# Side-chain substitutions in a minibinder against a phage methyltransferase domain

The target was a methyltransferase domain-containing protein from an uncultured Caudovirales phage. The site lay along an exposed strand of the target and took in the helices and loops on either side. All structures and binding outcomes described here came from computation, and none was measured.

Target sequence: MEHFYQHIQGWHNAEDVYSRAVENYPSGSHFVEVGSWRGRSAAHMAVLIANSGKQIKFDCVDTWRGTLNEELHQNDPSVVNDTIYDEFLANMKPVEGYYTAIRMPSVEAAKLYADASLDFVYIDADHEYEGILADIKAWLPKVKPNGGVIAGDDYGHAQGSEGVQRAVREIFGDDFMTNGLGWGKNL

Starting binder, 65 residues: MTKEELGKLAFNEWAEETFSALAPDEKLEFVSADLRAEEVGGKLRFPPHLVFKLNGNEYEITKTL

Co-folded model of the target and the binder:
């Protein structure tokens, strides 16, 4: 299957992280993306999984309604008209069967997962300190403590990364990695 | 079997994977399913759209076939 995520509107800073996750984990692994929006990153992951021939469960967690505190989201016609979810489903049409869409707030969705059950979690939902901290606290216990990965976006931006940096350092101290604009913790 | 019965079976199969995760005081309830159930290899597949409650709040999951 040819990659098509490049034609989907949005940002995807985790291409190498996603490629390595699919390469490094076997069939039976369980991946979660928190913050899927229009599906650019989700489509990339789903094609990687399809092309690997591995049976990897991939869940996309988002409300698809935007963040109430972000002015950019409040001015987006698709947020105002509540059409982001339909856009996501349309964009993901070629990779039907390779993902599950979970339309829940991030912290509530984490409750659906057993502790120490997830192989890979990627967090890209909220850029504010309180939101990111809540997400890490909710999802970290769900990641396998031996061989699991928790990672996220927006660590390395020149502006707007202060909340992410603070939350990541509060949880992990200096014991984490950065890769481009993202952060990651191998457990 | 009705569409509702098939939707509840599909939800229950999904929920068996999930129920061990929930704390004892959390409540997961089936609400509805939009079914396009297909039999593949003698197994029933999950519907594309499930609506449920977690602790009284309504949410949805779309599993693709």
């Amino acid at each position: 299957m040819e990659h098509f995520y490049q034609h989907i509107q949005g940002w995807h800073n985790a291409e190498d992280v996603y490629s390595r996750a699919v390469e490094n984990y076997p069939s039976g692994s369980h991946f979660v993306e928190v913050g899927s929006w229009r599906g650019r990153s989700a489509a990339h992951m789903a094609v990687l999984i399809a092309n690997s021939g591995k049976q990897i469960k991939f869940d996309c967690v988002d409300t698809w309604r935007g963040t109430l505190n972000e002015e950019l989201h409040q001015n987006d016609p698709s947020v105002v008209n509540d059409t982001i979810y339909d856009e996501f489903l349309a964009n993901m049409k070629p990779v039907e069967g390779y993902y599950t869409a979970i339309r829940m707030p991030s912290v509530e969705a984490a409750k659906l997962y057993a502790d120490a059950s997830l192989d890979f979690v990627y967090i890209d939902a909220d850029h504010e300190y309180e939101g990111i901290l809540a997400d890490i606290k909710a999802w970290l216990p769900k990641v396998k403590p031996n061989g699991g990965v928790i990672a996220g976006d927006d660590y390395g931006h020149a502006q707007g990364s202060e909340g992410v940096q603070r939350a990541v350092r509060e949880i992990f101290g200096d014991d984490f990695m950065t890769n481009g604009l993202g952060w990651g913790k191998n457990l | 079997m009705t569409k509702e019965e098939l939707g509840k079976l599909a939800f229950n199969e999904w929920a068996e994977e999930t129920f061990s995760a929930l704390a004892p005081d959390e409540k997961l309830e089936f609400v509805s399913a939009d079914l396009r159930a297909e039999e593949v290899g003698g197994k029933l597949r999950f519907p594309p759209h499930l609506v449920f409650k977690l602790n009284g709040n309504e949410y949805e999951i779309t599993k693709t076939l």

In the starting model, the binder's third strand paired with the target's strand, with backbone hydrogen bonds from binder Glu60 and Thr62 to target Arg103 and Ala101. The binder's first helix and the loop after it lay against target Lys111 to Ala114. Each candidate was made by substitution in the working design, the best binder up to that point, and was compared with it.

## The paired strands and the Met104 surface

Glutamate in place of Lys63 seemed to do nothing for predicted binding. The lysine, on the binder's third strand, had only grazed target Thr100, and the glutamate grazed target Tyr99 instead. Binder Ala21 also lost its packing against target Tyr113. A side chain so lightly engaged could apparently reverse its charge at little cost. The working design kept its lysine.

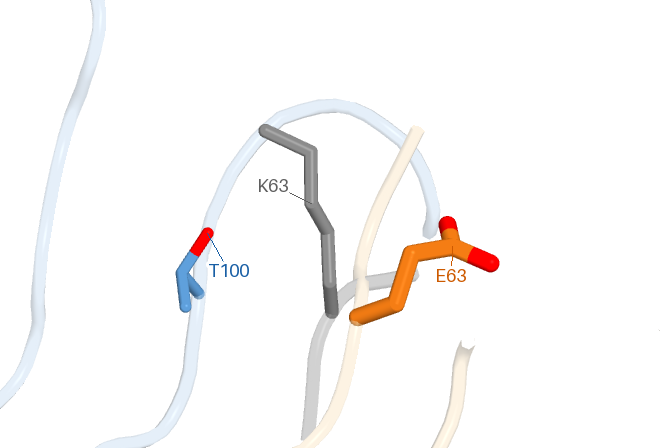
Glutamate in place of Lys63 near target Thr100, with the old side chain gray, the new one orange and target residues blue. Each close-up shows one of several predicted models, with close polar atoms joined by dashes; a bond that most other predictions lack is treated as absent in the text.

The predicted outcome for asparagine in place of Phe52 was a loss against the working design. From the second strand, the phenylalanine had packed on target Met104, whereas the candidate could not be placed on the target with confidence. Methionine sits well against an aromatic ring, and a small polar amide probably left it poorly covered.

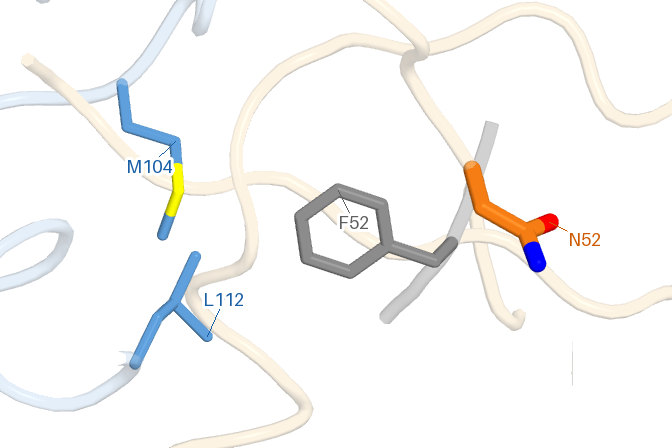
Asparagine in place of Phe52, laid onto the earlier pose, with target Met104 and Leu112.

Carrying leucine in place of Tyr59, the binder was impaired in predicted binding. The tyrosine, on the third strand, had stretched across target Met104, Pro105 and Glu108, and without it no reliable pose emerged. Since leucine is also hydrophobic, the result suggested that this surface needed the reach or flat face of a ring. Phe52 and Tyr59 were both retained.

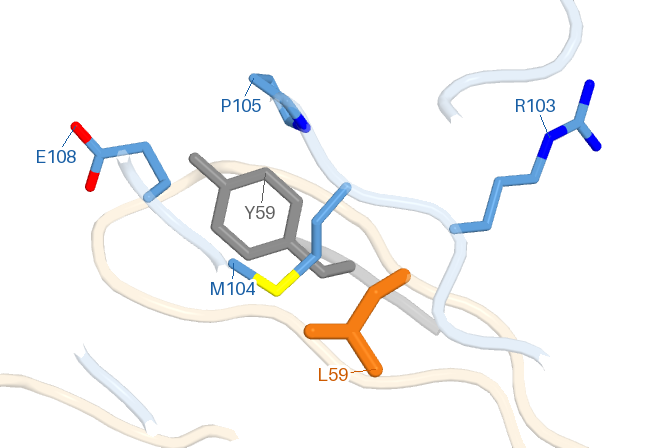
Leucine in place of Tyr59, with target Arg103, Met104, Pro105 and Glu108.

## The first helix and its loop

All told, the candidate with serine in place of Leu22 was predicted to bind no differently, and it was not adopted. At this stage the loop leucine only brushed target Lys111 and Leu112, and the serine brushed target Ala114. Binder Ala21 came away from target Tyr113 and Ala114, Glu26 exchanged its salt bridge with target Lys111 for packing, and Thr62 gained packing on target Leu89. These changes may have roughly cancelled.

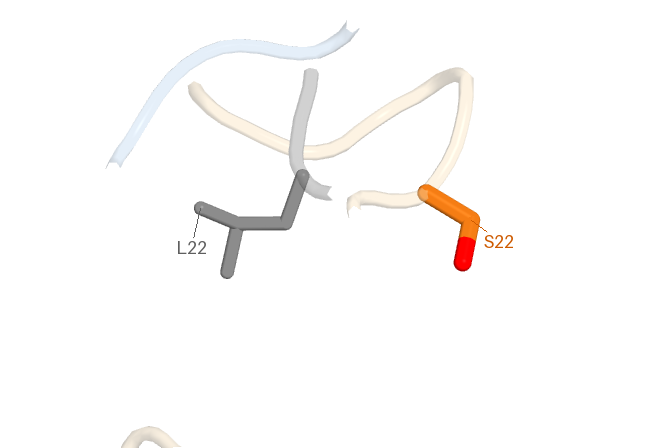
Serine in place of Leu22, with the old binder laid onto the new pose and no target residue near enough to draw.

Leucine in place of Phe11, phenylalanine in place of Trp14 and aspartate in place of Glu17, introduced together in the first helix, seemed to help predicted binding. Trp14 had packed on target Leu112 and Glu17 had formed a salt bridge with target Lys57, while Phe11 had no stable contact. None of the new side chains touched the target consistently, so the contacts did not explain the gain, and no single substitution could be credited. This candidate became the working design.

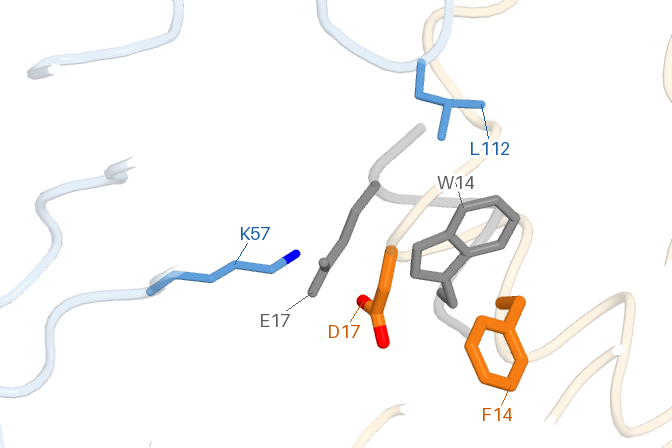
Phenylalanine in place of Trp14 and aspartate in place of Glu17, with target Lys57 and Leu112.

For arginine in place of Ala21, tyrosine in place of Leu22 and glutamine in place of Glu60, the computed outcome was a loss. In the working design, Ala21 packed on target Tyr113 and Ala114, Leu22 now packed on target Lys111 and Leu112, and Glu60 made a salt bridge with target Arg103. The candidate's pose was uncertain. Bulkier residues may have crowded the loop, and neutral glutamine could not keep the charge pair, but these effects were not separated.

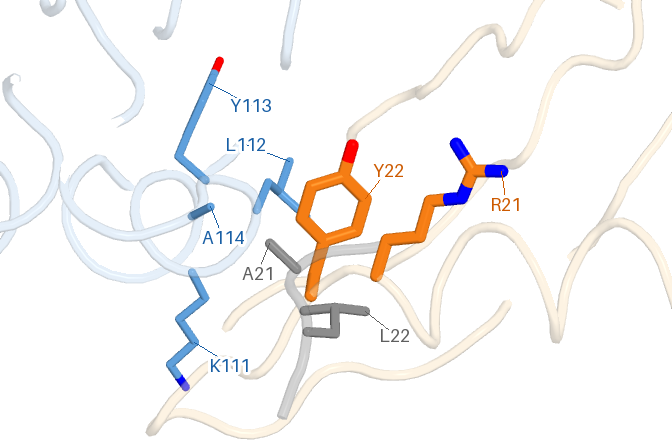
Tyrosine in place of Leu22 and arginine in place of Ala21, laid onto the earlier pose, with target Lys111, Leu112, Tyr113 and Ala114.

## The binder's sheet and the edges of the site

With isoleucine in place of Phe30, the binder was greatly improved in predicted binding and became the working design. Neither residue at this first-strand position made steady contact with the target. The only new proximity, between binder Glu38 and target Glu96, paired like charges and could not explain the gain. Isoleucine is β-branched and favors strands, so it may have steadied the binder's own sheet.

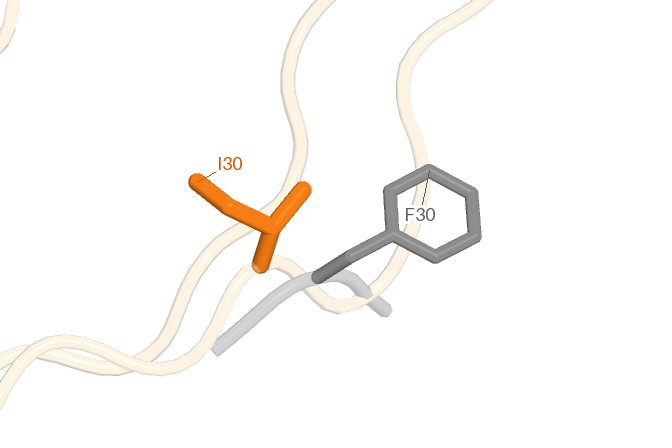
Isoleucine in place of Phe30, with no target residue near enough to draw.

Overall, the candidate with aspartate in place of Glu26, phenylalanine in place of Tyr59 and alanine in place of Glu60 was predicted to bind far more weakly. The phenylalanine kept the tyrosine's packing on target Met104, Pro105 and Glu108. The shorter aspartate lost both the salt bridge and the packing with target Lys111, and binder Leu22 slipped off target Leu112. Alanine preserved the backbone hydrogen bond to target Arg103 but gave up the packing and salt bridge there. The lost charge pairs were plausible causes, although none of the substitutions was isolated here.

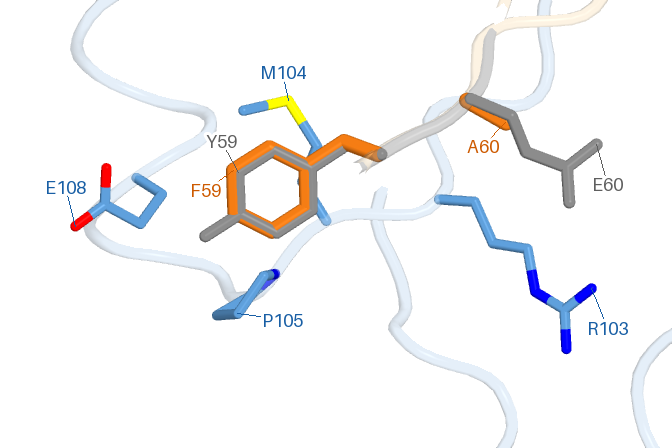
Phenylalanine in place of Tyr59 and alanine in place of Glu60, with target Arg103, Met104, Pro105 and Glu108.

Combining arginine in place of Tyr59, alanine in place of Glu60 and isoleucine in place of Leu65 seemed to hurt predicted binding badly. No dependable pose was found. The terminal Leu65 had only skimmed target Glu96 and Gly97, which made the other positions likelier causes. Together they removed the ring over target Met104 and Pro105 and the acid paired with target Arg103, while bringing a positive charge near that arginine.

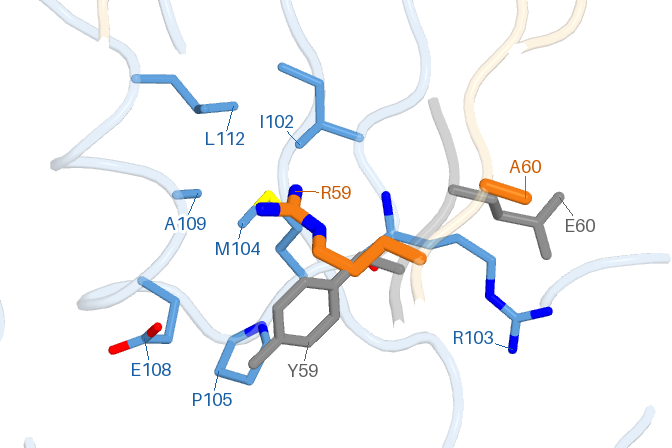
Arginine in place of Tyr59 and alanine in place of Glu60, laid onto the earlier pose, with target Ile102 to Pro105, Glu108, Ala109 and Leu112.

The modelled outcome for glutamate in place of Leu22 was a large loss. The leucine had packed on target Lys111 and Leu112, and the candidate had no convincing pose. Serine had been tolerated earlier, when this position was barely engaged. The penalty may therefore have reflected the closer packing in this working design, the cost of putting a charge against target Leu112, or both. The neighboring target lysine did not rescue the acid.

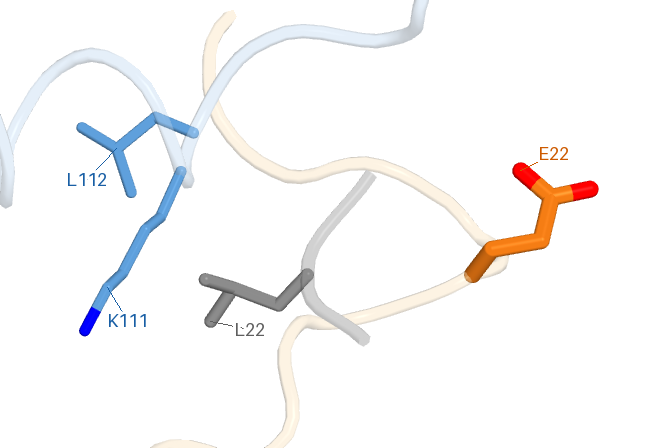
Glutamate in place of Leu22, laid onto the earlier pose, with target Lys111 and Leu112.

Carrying valine in place of Pro48, the binder was much improved in predicted binding, and it became the working design. Neither residue at this second-strand position touched the target consistently. Elsewhere, binder Thr62 regained the hydrogen bond to target Tyr85 seen in the starting model and packed on target Leu89. Binder Thr64 lost its hydrogen bonds to the backbone of target Gly97 and Tyr99, and binder Arg36 approached the like-charged target Lys93. Valine supplies the backbone NH that proline lacks, so a more regular sheet may have seated the third strand better.

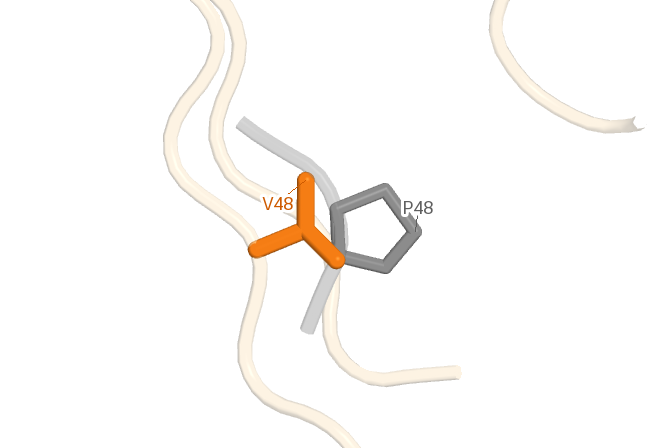
Valine in place of Pro48, with no target residue near enough to draw.

## The loop and sheet contacts around Lys111 and Arg103

Taken together, alanine in place of Leu22, leucine in place of Arg45 and threonine in place of Phe52 gave a candidate expected to bind far more weakly. The alanine scarcely reached target Lys111 and Leu112, the leucine lost the arginine's salt bridge with target Glu96, and the threonine left target Met104. Binder Glu26 also lost its salt bridge with target Lys111. New packing by binder Leu28 and Leu54, and a backbone hydrogen bond from Ala21 to target Ala114, evidently did not compensate. The result agreed with the earlier loss at Phe52 but could not be assigned to that position alone.

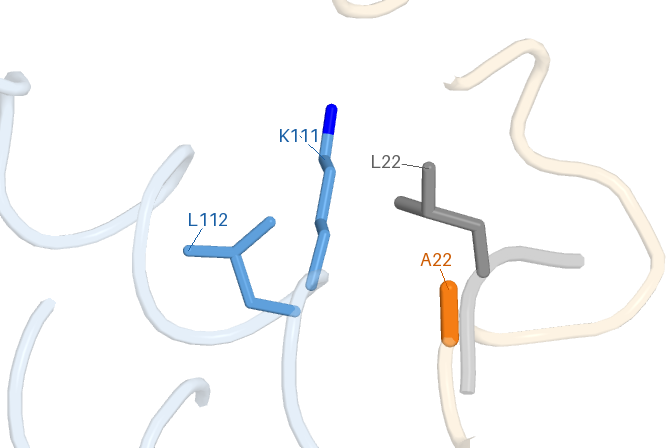
Alanine in place of Leu22, with target Lys111 and Leu112.

Glutamate in place of Ala23 appeared to leave predicted binding about where it was. Neither side chain made stable contact with the target, although binder Glu26 lost its packing on target Lys111. Unlike position 22 beside it, this loop position probably faced solvent, where a charge costs little. The substitution was not carried forward.

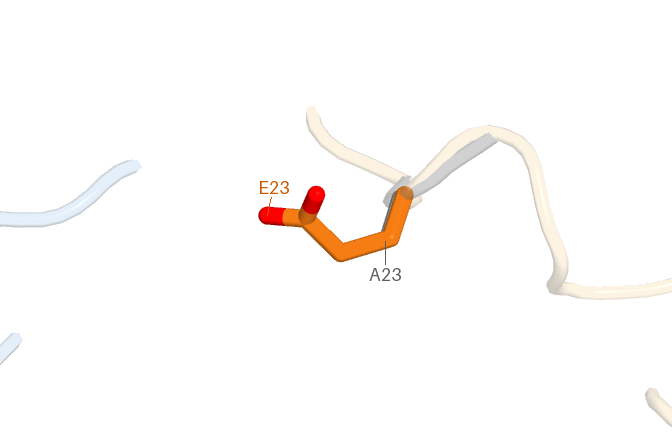
Glutamate in place of Ala23, with no target residue near enough to draw.

Relative to the working design, the predicted outcome for tryptophan in place of Glu60 was a loss. The tryptophan kept the backbone hydrogen bond and packing with target Arg103 and also reached target Tyr85, while binder Tyr59 picked up packing on target Glu108. The salt bridge with Arg103, however, was gone. Charge pairing seemed to be worth more here than added contact area, consistent with the losses in the combinations containing glutamine or alanine at this position.

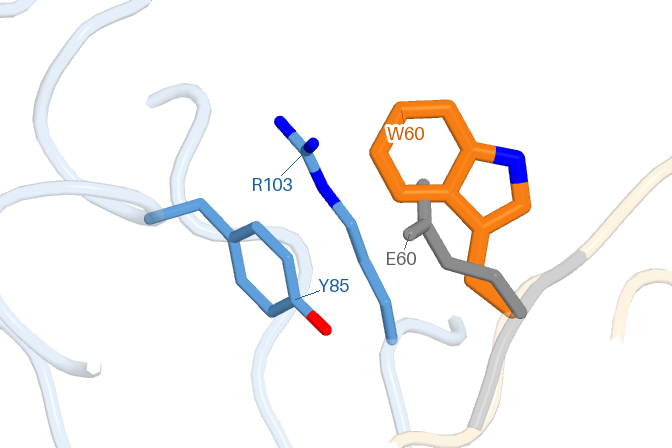
Tryptophan in place of Glu60, with target Tyr85 and Arg103.

With aspartate in place of Glu26, this time alone, the binder was essentially unchanged in predicted binding, and glutamate was retained. The shorter acid gave up the salt bridge and packing with target Lys111 and made only glancing contact, while binder Leu22 lost target Leu112. That salt bridge thus appeared dispensable. By inference, the earlier large loss involving this aspartate owed more to the accompanying changes at positions 59 and 60, although the working design had changed in between.

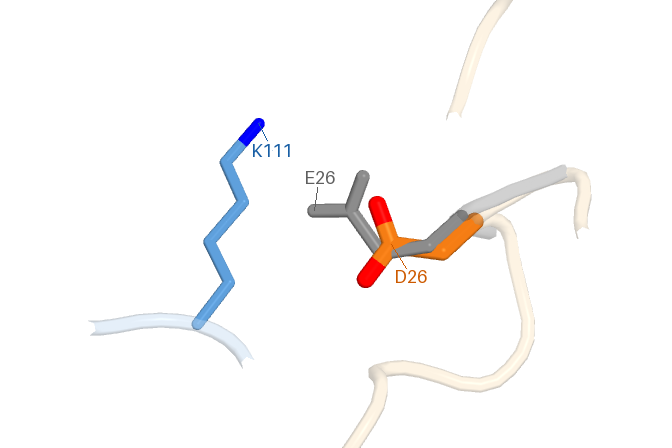
Aspartate in place of Glu26, with target Lys111.

## The Pro105 surface and the flanking contacts

All told, the candidate with lysine in place of Tyr59 was predicted to bind much more weakly. The tyrosine had covered target Met104 and Pro105, and the candidate settled into no trustworthy pose. Although target Glu108 offered an opposite charge nearby, a flexible, charged chain was probably a poor cover for this nonpolar surface. Leucine, arginine and lysine had each come with an uncertain pose, whereas phenylalanine had preserved the packing.

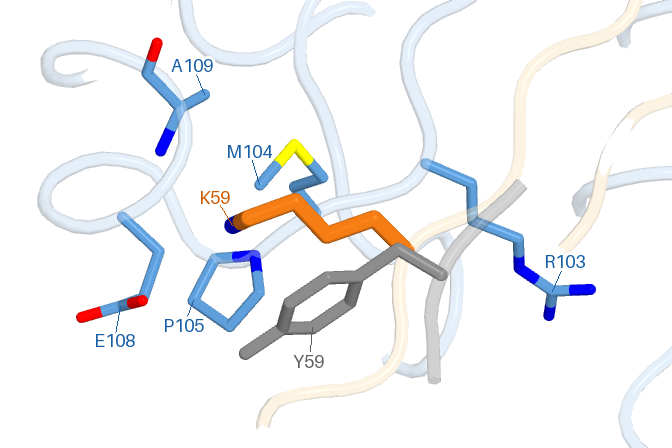
Lysine in place of Tyr59, laid onto the earlier pose, with target Arg103, Met104, Pro105, Glu108 and Ala109.

Glutamate in place of Leu22, tyrosine in place of Arg45 and lysine in place of Leu54 together seemed to hurt predicted binding severely. The pose shifted. The glutamate lost the leucine's packing on target Lys111 and Leu112, and the tyrosine exchanged the salt bridge with target Glu96 for packing on Glu96 and Gly97. The lysine, replacing a barely engaged leucine, lay against target Leu112. Binder Phe14 gained packing on target Ile102 and Leu112, but Ala21 came off target Tyr113 and Ala114. Glutamate at position 22 had already caused a large loss alone, so little could be concluded about the other substitutions.

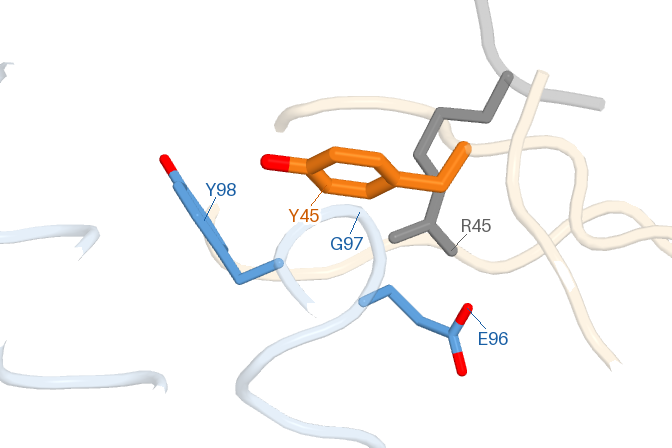
Tyrosine in place of Arg45, with target Glu96, Gly97 and Tyr98.

The computed outcome for alanine in place of Glu13 was neither a gain nor a loss, and the working design stood. This first-helix position had no steady contact with the target before or after. Binder Asp17 gained a salt bridge with target Lys57, while Thr62 lost its packing on target Leu89, and these changes may have offset each other.

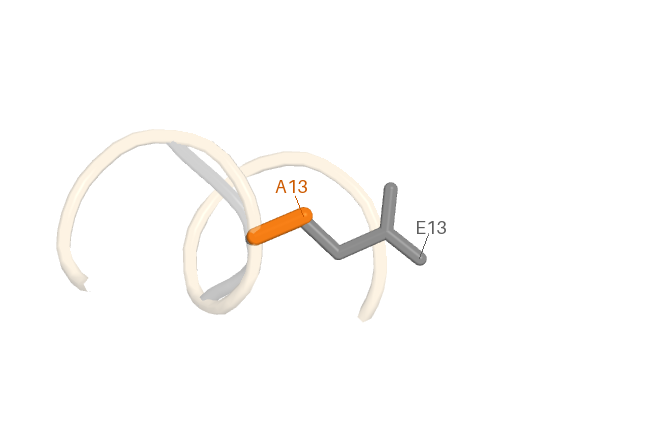
Alanine in place of Glu13, with no target residue near enough to draw.

## The resulting design

The best design overall carried leucine in place of Phe11, phenylalanine in place of Trp14, aspartate in place of Glu17, isoleucine in place of Phe30 and valine in place of Pro48. It was predicted to bind far better than the starting binder, and its interface was modelled with confidence.

Final sequence: MTKEELGKLALNEFAEDTFSALAPDEKLEIVSADLRAEEVGGKLRFPVHLVFKLNGNEYEITKTL

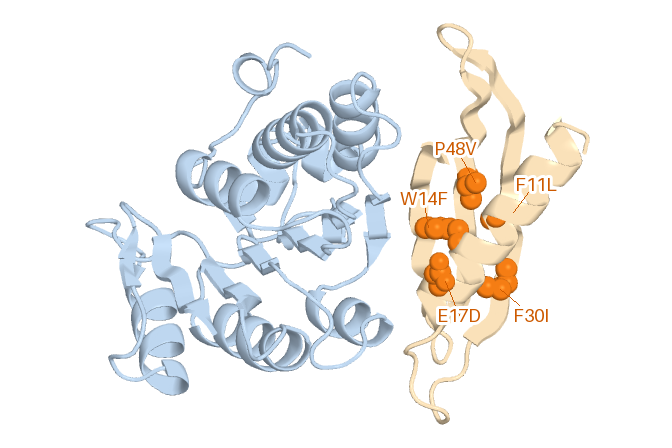
The whole final complex, with the target pale blue, the binder pale orange and the side chains that differ from the start as orange spheres.

## What the target asked of a binder

The predictions favored a binder strand paired with target Ala101 to Arg103, with aromatic rings at binder positions 52 and 59 covering target Met104 and Pro105. They favored glutamate at position 60 opposite target Arg103, and leucine at position 22 against target Lys111 and Leu112. Further contacts in the best model, not tested singly, were binder Ala21 on target Tyr113 and Ala114, Arg45 with target Glu96, Ile61 on target Ile102, and Thr62 with target Tyr85 and Leu89.

The predictions disfavored a small polar residue at position 52, an aliphatic or basic one at 59, an acid at 22, and trading the charge at 60 for bulk. Positions 13, 23, 26 and 63 tolerated the single substitutions tried. The largest predicted gains came from β-branched residues at positions 30 and 48, which made no steady contact with the target, suggesting that the sheet supporting the interface deserved as much attention as the contact residues themselves.